User: The target is a HicA family toxin of a type II toxin-antitoxin system, from Methylobacterium; the sequence may be one domain of it.
Target sequence: MAAVTPAAAIDRARALLVAEGFVEVGQGTRGESFYFSLPGAEGQLRVANHPRTPRQRLKHPEVVASLVVAEPLSEAALRGRLSATLRDFRARRGQPTMAIKPPRQL
Starting antibody Fv, heavy chain (H:) and light chain (L:), each numbered sequentially from its first residue: VH: EVQLVQSGPEVKKPGASIKVSCRASGYTFSDHQITWVRQAPGQGLEWMGWIGPYFGLRNSAQKFQGRVTMTTDTSTSTAYMEVRSLRSDDTAVYYCARYNYGSISSPISDYWGQGTLVTVSS VL: DIVMTQSPLSLPVTLGQPASISCRSSRGVVNSNGYTFLNWFQQRPGQSPRRLIHNVSRRLSGVPDRFSGSGSRTDFTLKISRVEAEDVGVYYCMQYFSSPFTFGQGTKVEIK
The structures and binding outcomes discussed here are all computed from predicted interfaces; none has been measured.

User: The first variant is H:P53->G, in CDR-H2. The proline only grazes the target's A19 and E20. What does the substitution do to the interaction with the target?

Model: Nothing notable is predicted; the interaction holds, and the starting design remains the running best. G53 gains a backbone-to-backbone hydrogen bond with A19, but H:W50 loses its contacts with E20 and G21. Those changes may roughly cancel.

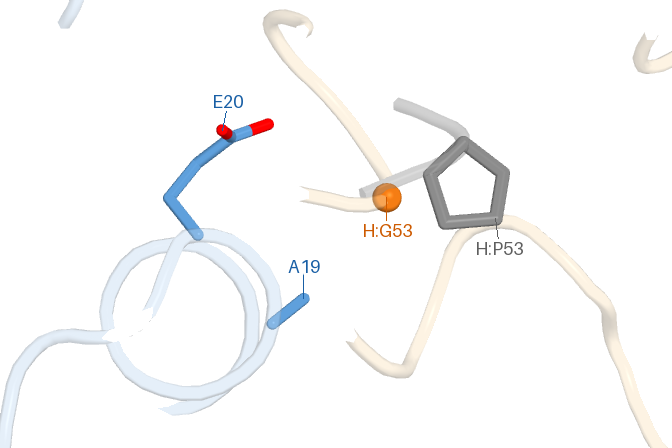
H:P53->G beside the target's A19 and E20, with the old side chain in gray, the new one in orange and target residues in blue. Dashes in these pictures mark polar contacts in a single prediction; the text goes by what most predictions agree on, which may be fewer bonds.

User: Next, H:I104->V + L:N33->H. I104, in CDR-H3, pairs backbone to backbone with E24 and rests against V25 and G26. N33, in CDR-L1, hydrogen-bonds to Q44. If the running best acquired both, which direction would binding move?

Model: Probably nowhere; the prediction is flat, and neither substitution is carried forward. V104 keeps the E24 pairing and the V25 contact but loses G26. H33 keeps the Q44 hydrogen bond and adds contacts with V25 and the target's own Y35. Both replacements preserve the main character of their positions, which probably explains the small effect.

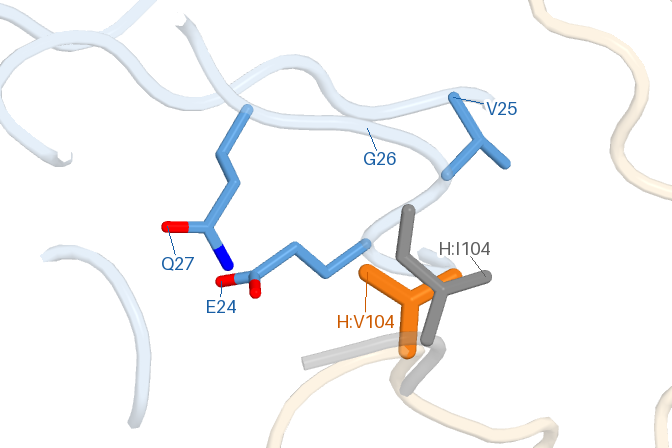
H:I104->V near the target's E24, V25, G26 and Q27.

User: Now L:S32->E + L:F101->M. S32, in CDR-L1, sits at the edge of contact with E62; F101, in CDR-L3, lies against P39. How does this variant bind compared with the running best?

Model: It is predicted to bind just as the reference does, so the running best is unchanged. M101 still covers P39. E32 now leans on E62, placing two negative charges close together, which is unlikely to help. L:N31 also loses its hydrogen bond to S37, yet the overall prediction barely moves.

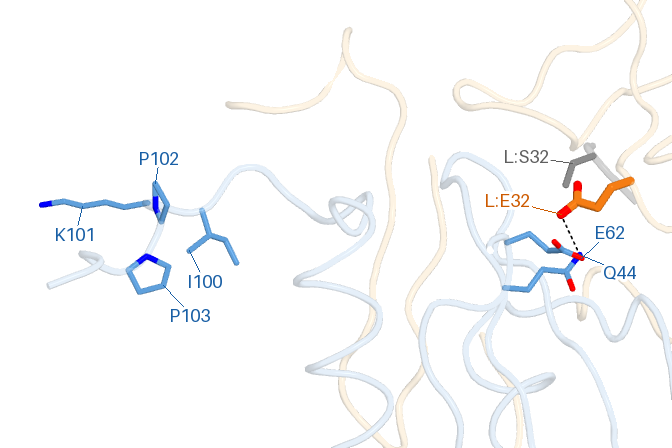
L:S32->E near the target's Q44, E62, I100, K101, P102 and P103.

User: Take L:F97->L in CDR-L3. F97 forms a backbone-to-backbone hydrogen bond with G40. Does the substitution raise binding?

Model: It doesn't, by prediction; binding is flat and F97 stays. L97 makes the same backbone bond. Since that bond doesn't depend on the side chain, the swap plausibly costs little here.

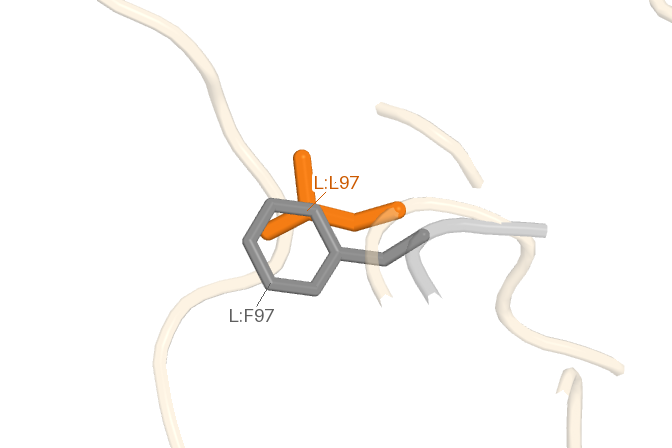
L:F97->L, with no target residue close enough to be drawn.

User: Then H:N100->W + L:F101->W. N100, in CDR-H3, touches V18, and F101 again covers P39. Is this variant an upgrade or a downgrade for binding to the target?

Model: A downgrade, according to the prediction, so the running best stays put. Both tryptophans still reach the residues their predecessors touched, but H:Y101 loses P39 and H:S105 loses its hydrogen bond to E24. The added bulk may disturb these neighbors; which tryptophan matters more can't be told.

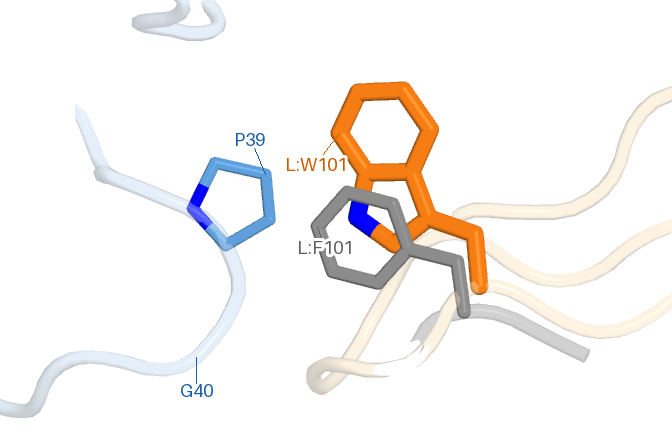
L:F101->W near the target's P39 and G40.

User: Consider L:S98->G + L:F101->L, both in CDR-L3. S98 brushes G40, while F101 sits on P39. What do they do to the interaction?

Model: Together they are predicted to tighten it, and this variant becomes the running best. G98 still only brushes G40, and L101 still covers P39. The whole pose shifts: H:Q33 now hydrogen-bonds to the backbone of E20 and L:S32 to E62, while H:D31 loses its salt bridge with R12 and H:W50 loses E20 and G21. The gain may come from this rearrangement, but it can't be assigned to either substitution.

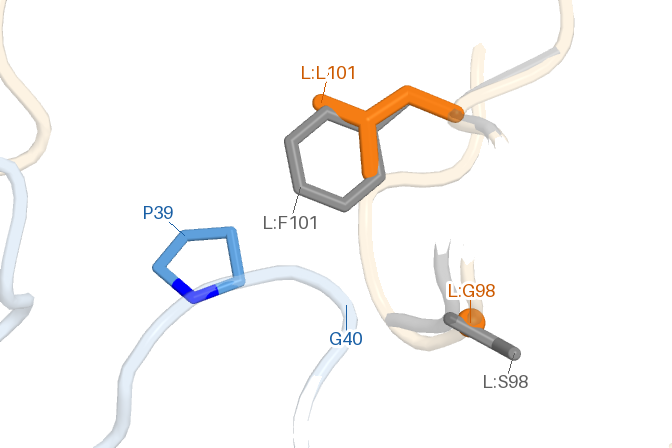
L:F101->L and L:S98->G near the target's P39 and G40, with the old binder laid onto the new pose.

User: On that new running best, H:R58->T, in CDR-H2. R58 has only slight contact with A99 and K101. Which direction would binding move?

Model: Probably nowhere, as modelled, and R58 is retained. T58 merely skims R93. H:L57 gains L38 and H:N59 hydrogen-bonds to the backbone of P39, but H:Q33 loses its bond to E20. With so little contact before or after, residue 58 itself probably contributes little.

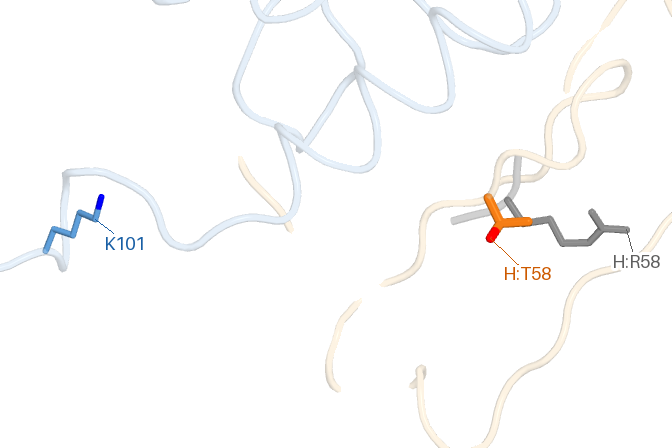
H:R58->T near the target's K101.

User: H:I104->P comes next. In the shifted pose, I104 makes only light contact with E24 and V25. How does the variant bind compared with the running best?

Model: It is predicted to bind more tightly than the reference, and P104 is carried forward. The proline settles against E24. Proline has no backbone N-H to offer, but in this pose I104 no longer shows its earlier backbone bond to E24, so there is probably little to lose and some contact to gain.

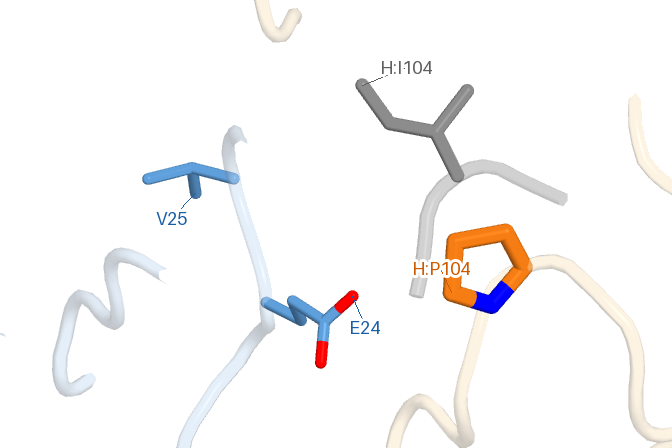
H:I104->P near the target's E24 and V25.

User: Three together: H:P53->G + H:F55->L + L:V56->A. P53 now rests on E20. F55, also in CDR-H2, covers E20, L82, S83 and L86 and bonds to E20 through its backbone. V56, in CDR-L2, has no steady target contact. Do they raise binding?

Model: They do, by prediction, and all three join the running best. G53 pairs its backbone with A19. L55 keeps the backbone bond to E20 but gives up the side-chain contacts, and A56 remains off the target. The pose shifts again, bringing H:W50 onto P39 and H:Y54 onto E20 and L82. Those aromatic contacts may compensate for the lost phenylalanine, but the contacts don't show which substitution is responsible.

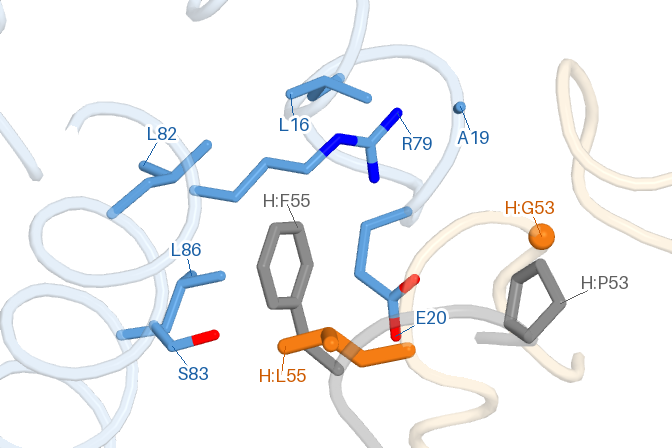
H:F55->L and H:P53->G near the target's L16, A19, E20, R79, L82, S83 and L86.

User: What about H:N59->M + H:G102->I? N59, in CDR-H2, skims L38; G102, in CDR-H3, pairs its backbone with E24. Upgrade or downgrade?

Model: Neither; the model calls it a sideways move, and both original residues stay. M59 spreads over G40, A41 and P96, but I102 loses the E24 pairing and only skims V18, which H:N100 no longer covers. New nonpolar contact may be offset by the lost hydrogen bond.

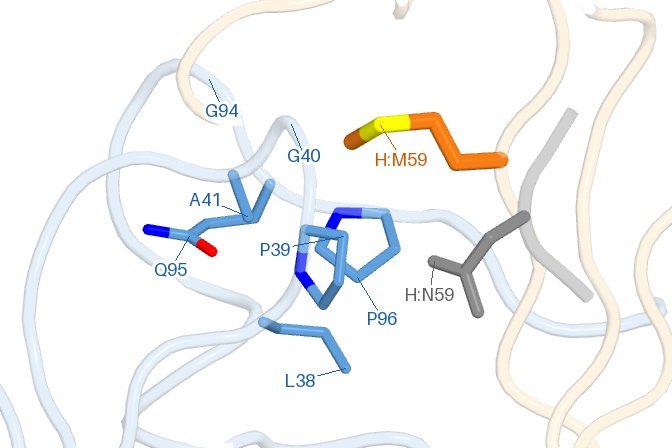
H:N59->M near the target's L38, P39, G40, A41, G94, Q95 and P96.

User: L:G98->T revisits the CDR-L3 glycine that lightly meets G40. What does it do to the interaction?

Model: No notable change is predicted, and G98 stays. T98 meets G40 just as lightly, and no other contact changes, so a small added side chain seems to matter little here.

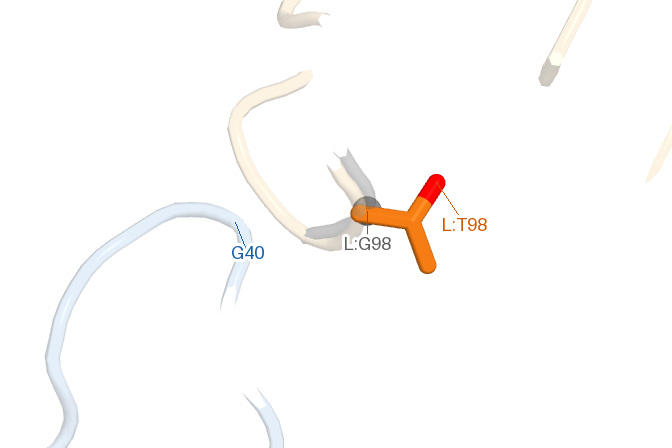
L:G98->T near the target's G40.

User: Suppose the running best acquires H:G56->Y, in CDR-H2. G56 hydrogen-bonds to E20 through its backbone. Which way does binding go?

Model: It most likely stays flat in the prediction, so G56 remains. Y56 keeps that backbone bond, and its ring adds no listed target contact of its own. H:L55 does gain S83 and L86, without a visible benefit overall.

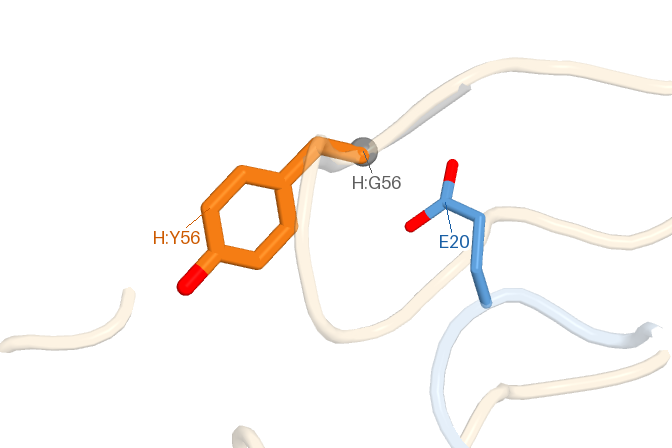
H:G56->Y near the target's E20.

User: Another triple: H:Y101->V + L:N33->K + L:F37->Y. Y101 covers V23 and P39; N33 touches V25 and hydrogen-bonds to Q44; F37 lies on V25 and S37. How does the variant bind compared with the running best?

Model: More weakly than the reference, by prediction, and none is adopted. V101 loses P39. K33 keeps Q44 and gains a salt bridge with E62, but loses V25. Y37 hydrogen-bonds to S37 and also loses V25. Reduced nonpolar contact may outweigh the new polar bonds, though the three effects can't be separated.

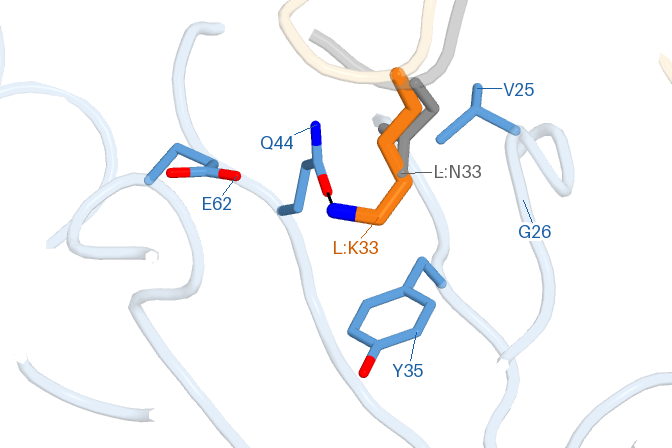
L:N33->K near the target's V25, G26, Y35, Q44 and E62.

User: Does H:Y54->F + L:R58->Y raise binding? Y54, in CDR-H2, covers L16, E20, R79 and L82, with its backbone bonded to E20 and its side chain to the backbone of R79. R58, in CDR-L2, has no steady target contact.

Model: It doesn't; predicted binding is flat, and the running best is kept. F54 holds the same four residues and the E20 backbone bond, adds L86, and loses the bond to R79. The retained aromatic surface probably offsets the missing hydroxyl. Y58 still has no steady contact.

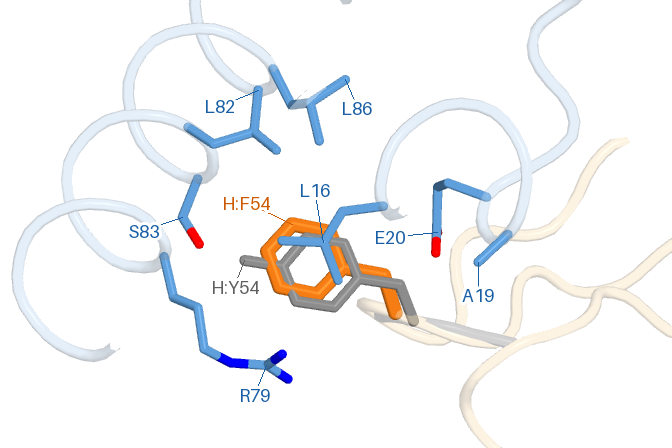
H:Y54->F near the target's L16, A19, E20, R79, L82, S83 and L86.

User: And H:S103->N + L:Y35->E? S103, in CDR-H3, rests on E24; Y35, in CDR-L1, covers V23 and V25. Is that an upgrade or a downgrade?

Model: A downgrade is predicted, and neither is carried forward. N103 only skims E24, while E35 keeps V25 but loses V23. Putting a negative charge against valines is a plausible cost, though the asparagine may contribute too.

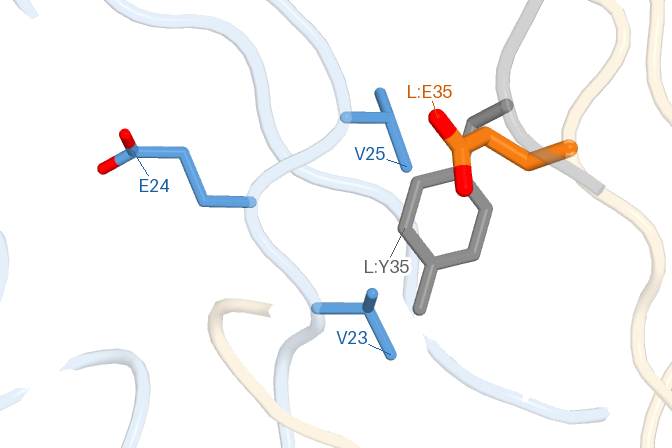
L:Y35->E near the target's V23, E24 and V25.

User: L:G98->S returns to the glycine that brushes G40. What does it do to the interaction?

Model: The interaction is predicted to hold, with nothing notable gained, so G98 stays. S98 brushes G40 in the same way and no other contact changes. As with threonine, the small side chain probably finds little to engage.

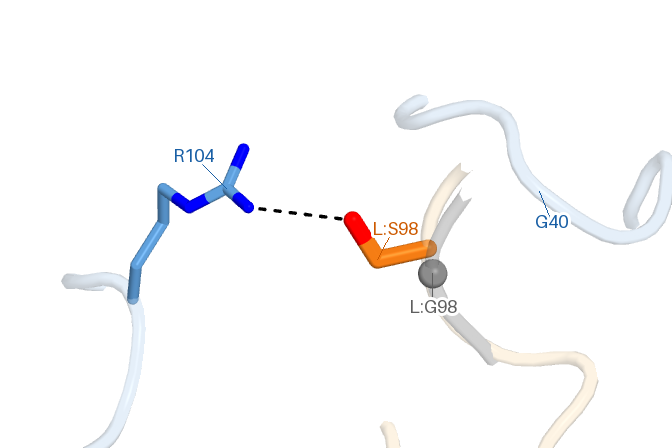
L:G98->S near the target's G40 and R104.

User: Which design is the overall best?

Model: It is the variant that added H:P53->G + H:F55->L + L:V56->A, on top of H:I104->P and L:S98->G + L:F101->L. It is predicted to bind far better than the starting design, through a confidently modelled interface.
Final antibody Fv, heavy and light chains: VH: EVQLVQSGPEVKKPGASIKVSCRASGYTFSDHQITWVRQAPGQGLEWMGWIGGYLGLRNSAQKFQGRVTMTTDTSTSTAYMEVRSLRSDDTAVYYCARYNYGSPSSPISDYWGQGTLVTVSS VL: DIVMTQSPLSLPVTLGQPASISCRSSRGVVNSNGYTFLNWFQQRPGQSPRRLIHNASRRLSGVPDRFSGSGSRTDFTLKISRVEAEDVGVYYCMQYFGSPLTFGQGTKVEIK

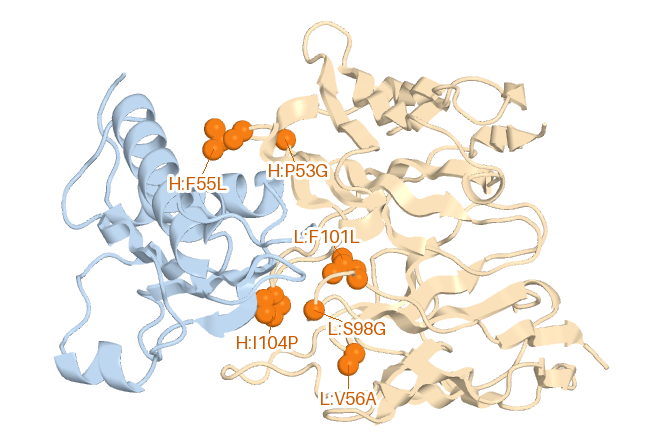
The whole final complex, with the target in pale blue, the binder in pale orange and the side chains that differ from the start as orange spheres.

User: So what does this target want from a binder?

Model: The predictions favor a CDR-H2 that runs its backbone along A19 and E20, with G53, L55, G56 and L57 of the heavy chain all bonding there. Beside them, H:Y54 supplies an aromatic ring against L16, R79 and L82; phenylalanine appears tolerated.

Around V23, V25 and P39, they favor nonpolar and aromatic side chains: H:Y101, L:Y35, L:F37 and L:L101. At L:101, methionine is tolerated in its pair, leucine belongs to a winning pair and tryptophan to a losing one, so moderate size looks safer. L:N33 suits a polar side chain that reaches Q44 while still touching V25. At H:104, proline is the clearest single gain, tested only after the pose had shifted.

Avoid placing an acid against V23 and V25, or trading nonpolar contact there for polar bonds; both cautions come from combined substitutions, so they remain tentative. L:98, H:56 and H:58 look permissive to the changes tried, and offer little predicted gain.